Engineer: What surface of the target does this nanobody cover?

Analyst: A patch of helices and loops, mixing hydrophobic and charged side chains, on a putative PIN family toxin component of a Sphaerochaeta toxin-antitoxin system. All structures and binding outcomes here are computed predictions, not measurements.

Engineer: The target sequence is: MRRLFVVIDTNVLVSAMIKYDSNPGQVIEFAFKGEFIPVLNEQIVSEYKEVLARPKFKLTEELISFIIDGIVDKAVMIEAEEIKIDMPDPKDVVFYAVTMEAKKLTDTYLVTGNLKHFPSRSFIVTPKQLLEVLSLRR

The starting nanobody is: QVQLQESGGGLVQPGGSLRLSCAASGSISYFLYMGWYRQAPGKQRELVAAIFGESLIAYADSVKGRFTISRDNAKNTVYLQMNSLKPEDTAVYYCTANVSPLGEYYWGQGTQVTVSS

The predicted pose of the binder on its target:
């Protein structure tokens, strides 16, 4: 069975950093382990770097690079054309667009802590829901 | 309130092995990050090995294949197994840990490793 593609909304990474012993933390841990294939583009990687560099996170540049490389090393890079869609937060458009492009290739999920920011779709899930999907495919 | 205590340092011949331990005490549930740094006289402190979460591990190029980092969550302890030791590995080794990026980094007092015939 092919490993699942997963696009990780930035808020999942942020929640994992706040409390790693959590469903978001487990999703990030599974990304590090290669339990699924993260799907990224340069804009998403740049956003991850930006949020980890926020002053409230006492992360050195070394640790930020360590975390980001841990995800990128397991990931595939997929660029998507800009989608003209009205979303509550325009920064969320890239996650949806990359998800739609990745779905052309294989089974893909978008994991987010805030479902209301996205269209209602069976492949757009919370961290808890993603972990349930992964447990069933083992 | 968290204190880190290194142990396992000492004098060893080139080619020998040592196992460093770093035990954490205090009110702790889980360290997100645990790592080892070293500092030789006249040199800057450098990263040796680190664990982020359970499985994300990094090593300095100079120690890859010779050193292995591991953690024991039940004991709140991180280990550094050092094999094939060389004179250039001589340094004070410090462990560090962080519960959350919102909080503080803790540092041990250091343990001396000396590789000499």
């Amino acid at each position: 069975m092919r490993r699942l593609f997963v696009v990780i909304d930035t808020n999942v990474l942020v929640s994992a950093m706040i409390k790693y012993d959590s469903n978001p933390g487990q999703v990030i841990e599974f990304a590090f382990k290669g339990e699924f294939i993260p799907v990224l583009n340069e804009q998403i990687v740049s956003e991850y770097k930006e949020v980890l560099a926020r002053p409230k996170f006492k992360l050195t540049e070394e640790l930020i690079s360590f975390i980001i490389d841990g995800i990128v090393d397991k990931a595939v890079m997929i660029e998507a054309e800009e989608i003209k869609i009205d979303m509550p937060d325009p920064k969320d458009v890239v996650f949806y667009a990359v998800t739609m492009e990745a779905k052309k290739l294989t089974d893909t999920y978008l994991v987010t802590g805030n479902l209301k920011h996205f269209p209602s779709r069976s492949f757009i899930v919370t961290p808890k829901q993603l972990l349930e999907v992964l447990s069933l495919r083992r | 309130q968290v204190q880190l205590q290194e142990s396992g340092g000492g004098l060893v011949q080139p080619g020998g092995s040592l196992r460093l331990s770093c035990a954490a005490s205090g009110s702790i549930s889980y360290f997100l990050y645990m790592g080892w740094y070293r500092q030789a006289p006249g040199k800057q402190r450098e990263l040796v090995a680190a664990i982020f979460g359970e499985s994300l591990i990094a090593y300095a190029d100079s120690v890859k294949g010779r050193f292995t980092i591991s953690r024991d969550n039940a004991k709140n302890t991180v280990y550094l197994q050092m094999n094939s030791l060389k004179p250039e590995d001589t340094a004070v080794y410090y462990c560090t840990a962080n519960v959350s990026p919102l909080g503080e980094y803790y540092w041990g007092q250091g343990t001396q490793v000396t590789v000499s015939s």

Numbering runs sequentially along each chain, with no antibody scheme. The first round edits CDR3, where L102 rests against target I18, K56 and F57. Is the binder improved by L102G?

Analyst: It appears not; predicted binding worsens. Glycine only grazes target F57 and K58, and binder P101 and Y105 lose their hydrogen bonds to the target K58 backbone. In this version of the loop, leucine probably helps seat its neighbours.

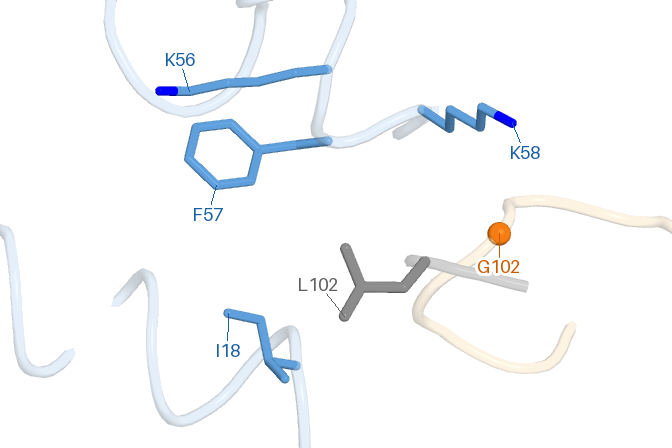
L102G beside target I18, K56, F57 and K58, with the old side chain gray, the new one orange and target residues blue. Here and below, any dashes link polar atoms that lie close in one sampled model; only those that persist from model to model count as bonds in the text.

Engineer: In CDR1, Y30 brushes target Y20. Does Y30F gain or lose affinity against the incumbent, our best design so far?

Analyst: Neither, by prediction. Phenylalanine makes the same light contact, suggesting the hydroxyl matters little. Binder E54 gains a salt bridge with target K33 but also sits near the like charge of target E29.

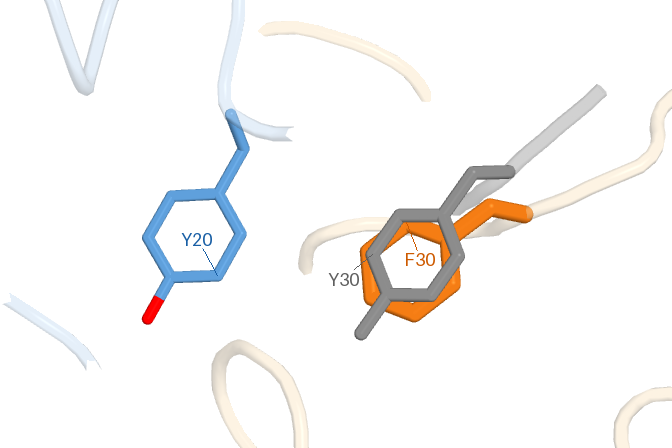
Y30F beside target Y20.

Engineer: Binder S55 hydrogen-bonds to target E29 and leans on K33, while binder S100 skims target M17 and I18. Predict the effect of S55D+S100N on complex formation.

Analyst: It is predicted to be strongly disfavoured. No reliable bound arrangement emerges, so there are no new contacts to interpret. Aspartate may be repelled by target E29, but the two edits are not separated.

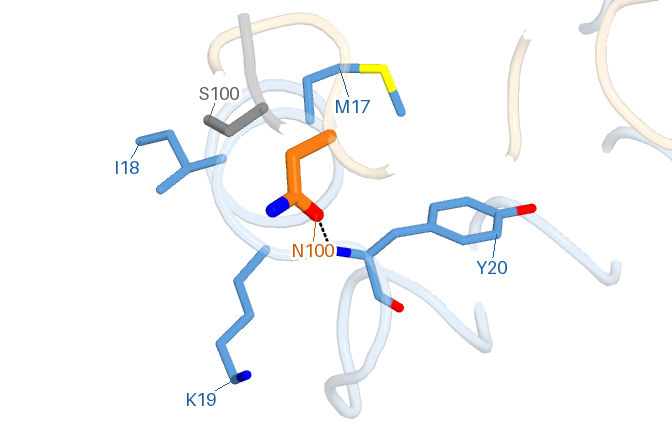
S100N beside target M17, I18, K19 and Y20.

Engineer: Is the binder improved by S100T alone, at that light contact with target M17 and I18?

Analyst: It appears not; predicted binding hardly changes. Threonine touches both just as lightly. Binder Y33 gains contact with target F66 while CDR3 loses hydrogen bonds to target K58, changes that may offset each other.

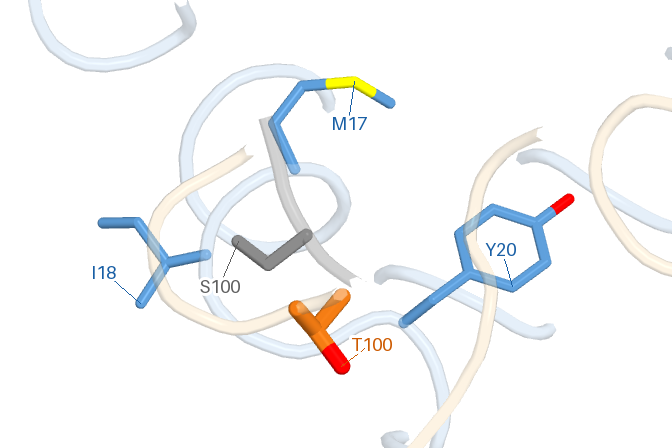
S100T beside target M17, I18 and Y20.

Engineer: Next is L32Y+L56N+I57D+G103I. Binder L32 meets target Y20, and L56 lies against target F32, F66 and G70. Binder I57 and G103 graze target F66 and K58, respectively. Does affinity rise or fall?

Analyst: Predicted affinity falls sharply. Binder N56 hydrogen-bonds to the target F66 backbone but leaves G70, Y32 adds target M17, and D57 and I103 stay peripheral. Binder Y105 also lets go of target K58. Placing polar groups beside two phenylalanines is plausibly costly, though no single edit can take the blame.

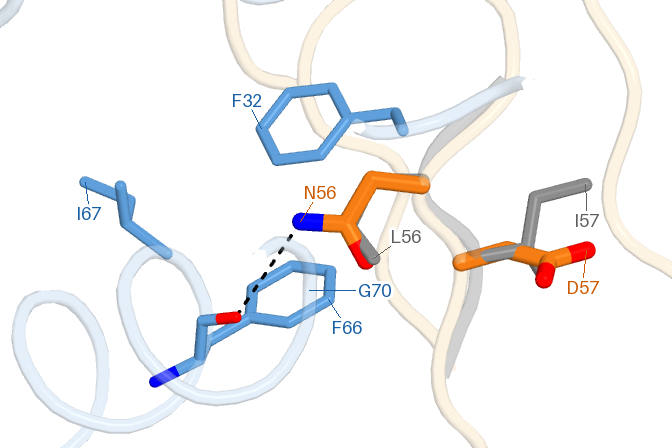
L56N+I57D beside target F32, F66, I67 and G70.

Engineer: L56V keeps a hydrophobic side chain facing target F32, F66 and G70. What is the prediction for complex formation?

Analyst: It is predicted to be disfavoured. Valine retains target F32 and G70 but loses F66. This single edit suggests the position needs leucine's reach as well as its hydrophobicity.

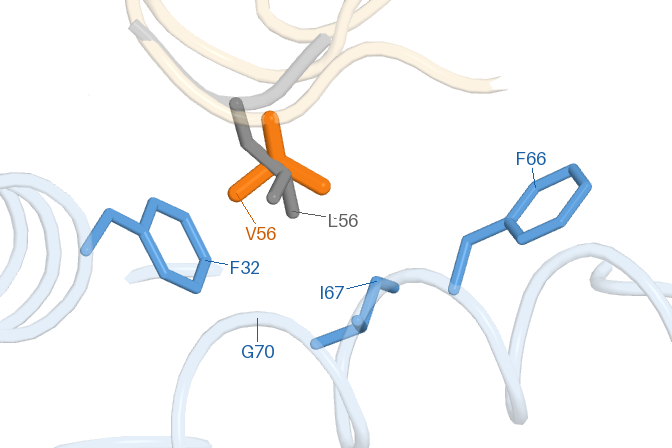
L56V beside target F32, F66, I67 and G70.

Engineer: Binder L32 contacts target Y20, and A50 in CDR2 contacts target F66. Does L32Y+A50V improve the binder?

Analyst: It appears not; modelled binding weakens. Y32 adds target K19 and a hydrogen bond to the Y20 backbone, and V50 stays on target F66. However, binder P101 and Y105 lose their hydrogen bonds to target K58. Extra bulk at either site may shift CDR3.

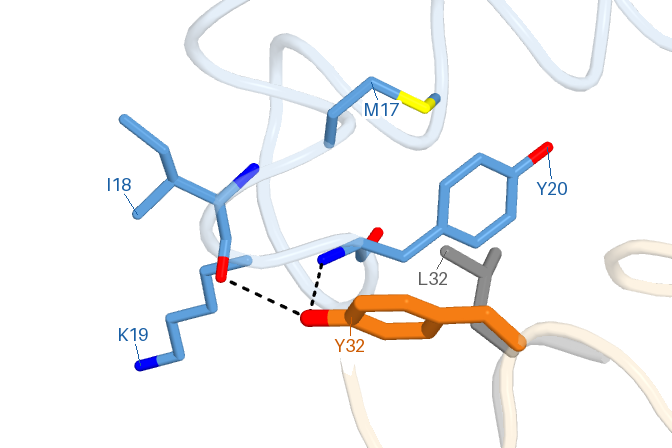
L32Y beside target M17, I18, K19 and Y20.

Engineer: P101 in CDR3 sits against target M17, F57 and L59, with a backbone hydrogen bond to target K58. Does P101I gain or lose affinity?

Analyst: It gains predicted affinity and becomes the incumbent. Isoleucine keeps those contacts, reaches target I18 and adds a backbone hydrogen bond with target M17. Unlike proline, it has a backbone NH to donate, which together with the extra hydrophobic contact may explain the gain. Binder L32 also picks up target M17, and S100 settles onto target I18.

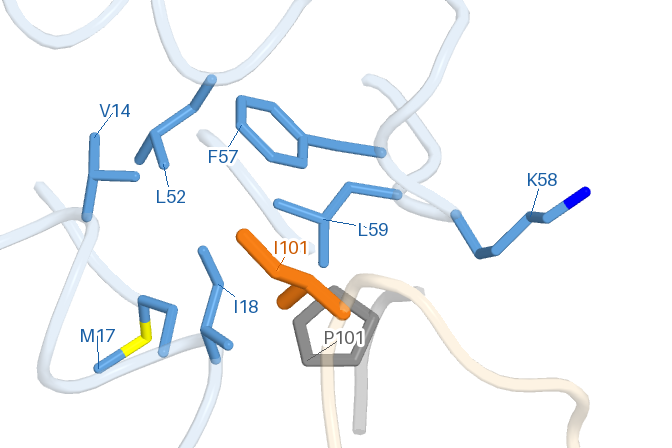
P101I among target V14, M17, I18, F57, K58 and L59.

Engineer: On that incumbent comes L32Y+Y33I+S55G+I101Y. Binder L32 touches target M17 and Y20, Y33 target L63, and S55 target E29 and K33, while I101 fills the patch just described. How should complex formation respond?

Analyst: It is predicted to be strongly disfavoured. Y101 keeps only target I18 and F57 and loses both backbone hydrogen bonds. Y32 leaves target M17, I33 scarcely reaches target L63, and G55 retains just the backbone bond to target E29. Contacts thin at every edited site, so the cost may be shared.

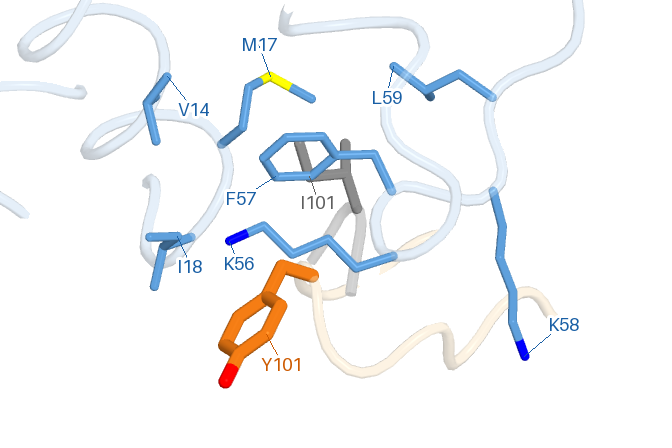
I101Y among target M17, I18, F57, K58 and L59.

Engineer: V99 in CDR3 has only glancing contact with target I18. Is the binder improved by V99L?

Analyst: It appears not; computed binding is about the same. Leucine remains just as marginal, so its extra carbon probably finds nothing useful to cover.

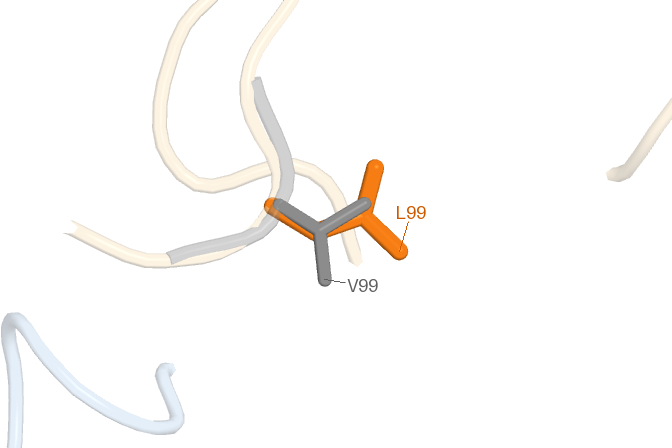
V99L, with no target residue close enough to be drawn.

Engineer: Consider S55G+S100Y+I101T+L102I. Binder S55 holds target E29 and K33, and S100 target I18. I101 covers target M17, I18, F57 and L59, and L102 target I18 and F57. Is affinity gained or lost?

Analyst: A large loss is predicted. Y100 has no stable contact, T101 merely brushes target I18, and G55 keeps only its backbone bond. I102 takes over target M17, F57 and L59, but the backbone bonds of position 101 are gone. A reseated CDR3 is a plausible cause, though the edits are not isolated.

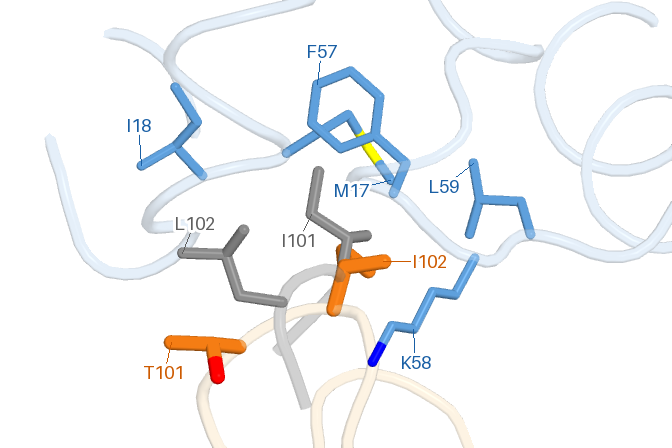
I101T+L102I near target M17, I18, F57 and L59, with the old binder laid onto the new pose.

Engineer: Neither S29 in CDR1 nor N98 in CDR3 makes a lasting target contact. Predict the effect of S29G+N98L on complex formation.

Analyst: It is predicted to be favoured, and both edits join I101 in the incumbent. G29 stays off the target, while L98 lightly meets target K58, L59 and L63. Binder E54 also no longer crowds the like-charged target E29. These small changes don't clearly explain the gain or show which edit supplies it.

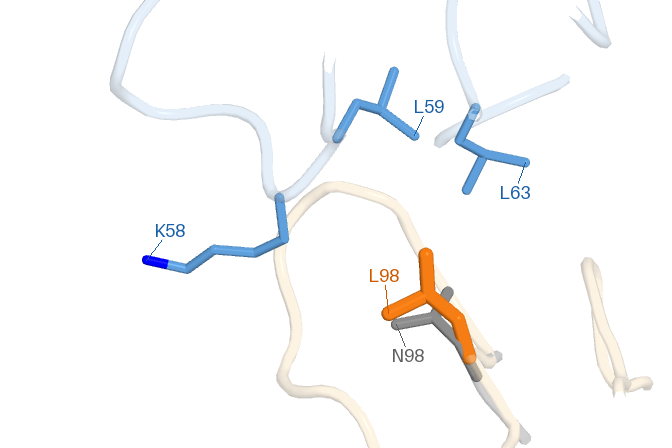
N98L beside target K58, L59 and L63.

Engineer: Back in CDR2, S55 hydrogen-bonds to target E29 and L56 covers target F32, F66 and G70. Is S55W+L56D an improvement?

Analyst: It appears not; predicted binding worsens. W55 lies against target E29, F32 and K33 and still hydrogen-bonds to E29, though the backbone bond is lost. D56 loses target G70 and puts a charge against target F32 and F66. That is a likely cost, consistent with the other replacements of L56, but tryptophan may contribute.

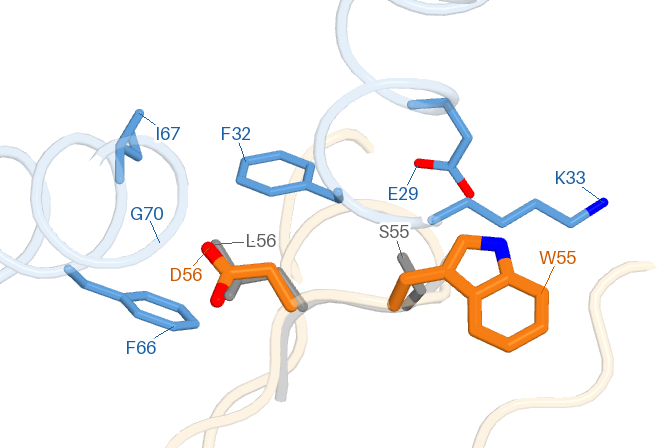
S55W+L56D beside target E29, F32, K33, F66 and G70.

Engineer: Now S55A+A58K+L102G+G103N. Binder S55 contacts target E29 and K33, A58 target F66, and L102 target I18 and F57, while G103 skims target K58. Does this gain or lose affinity?

Analyst: It gains predicted affinity, and all four edits enter the incumbent. A55 keeps the backbone bond to target E29 and rests on target F32 and K33. The binder's new K58 stays against target F66, G102 forms a backbone hydrogen bond with target F57, and N103 remains peripheral. Hydrogen bonds to the target K58 backbone disappear, while binder Y105 bonds to target T60 and Y37 to target E62.

L102G alone is unfavourable in the starting design, so either the altered loop now accommodates glycine or the other edits outweigh its cost.

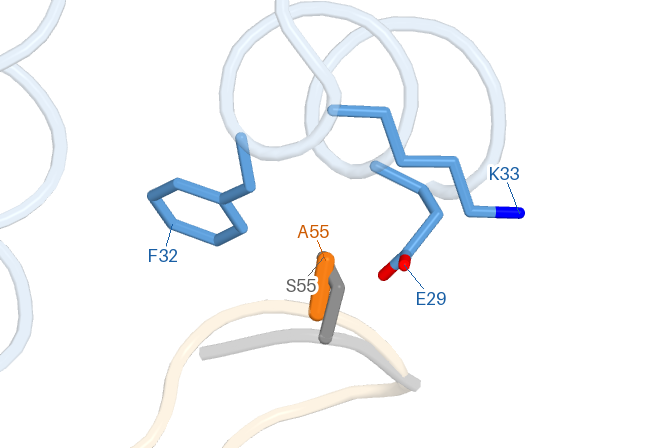
S55A beside target E29, F32 and K33.

Engineer: In CDR1, I28 has no stable target contact and L32 touches target M17 and Y20. What does I28D+L32V do to complex formation?

Analyst: It is predicted to be disfavoured. D28 stays off the target and V32 keeps only target Y20. Binder S100 and I101 lose target I18, and I101 loses its backbone bond with target M17. Leucine may brace this region, although aspartate could also disturb CDR1.

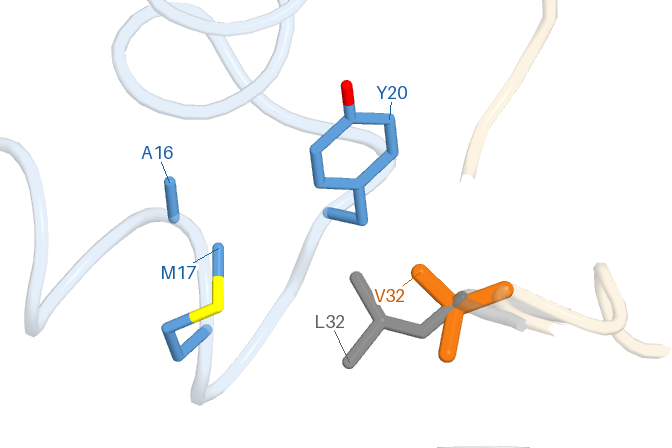
L32V beside target A16, M17 and Y20.

Engineer: Binder I101 covers target M17, I18, F57 and L59, with a backbone bond to M17. Is the binder improved by I101P?

Analyst: It appears not; predicted binding is about level, so the incumbent stays. Proline touches target K19 instead, and binder S100, G102 and N103 form new hydrogen bonds with target Y20, K58 and M17, respectively. These may compensate for the lost packing, suggesting that isoleucine's earlier advantage depends on the surrounding loop.

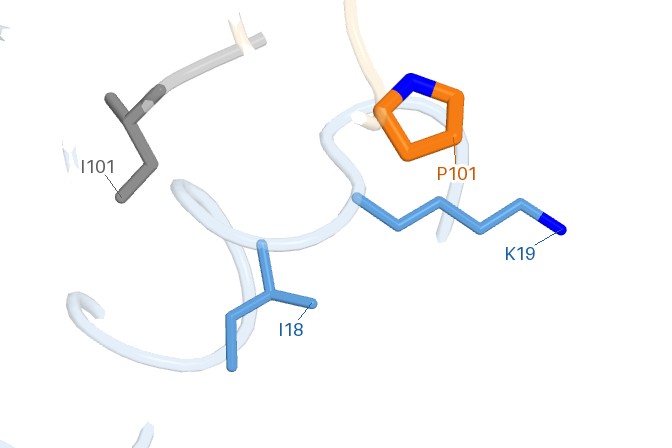
I101P near target I18 and K19, with the old binder laid onto the new pose.

Engineer: Which design is best overall?

Analyst: The one carrying S29G+S55A+A58K+N98L+P101I+L102G+G103N. It is predicted to bind far better than the start, with a confidently modelled interface. Its sequence is: QVQLQESGGGLVQPGGSLRLSCAASGSIGYFLYMGWYRQAPGKQRELVAAIFGEALIKYADSVKGRFTISRDNAKNTVYLQMNSLKPEDTAVYYCTALVSIGNEYYWGQGTQVTVSS

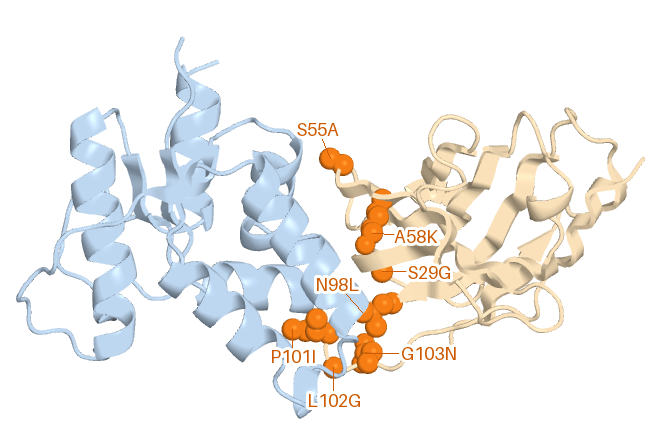
The final complex, with the target pale blue, the binder pale orange and side chains that differ from the start as orange spheres.

Engineer: What does this target want from a binder?

Analyst: The predictions favour hydrophobic cover of two patches. In CDR2, aromatic F52 and full-length L56 cover target F32 and F66, with small A50 alongside. In CDR3, I101 covers target M17, I18, F57 and L59, although proline does about as well in the final loop. Binder L32 spans target M17 and Y20, and tyrosines 33 and 105 meet target L63.

Polar contacts surround these patches: binder E54 and A55 use their backbones to bond to target E29, Y37 bonds to target E62, and E104 pairs with target K58. Serine or alanine suits binder position 55.

The predictions disfavour shortening binder L56. On the weaker evidence of combined edits, they also disfavour polar residues at 56, aspartate, glycine or tryptophan at 55, tyrosine or valine at 32, and tyrosine or threonine at 101. CDR3 edits are best judged together, since the same residue can fare differently as its neighbours change.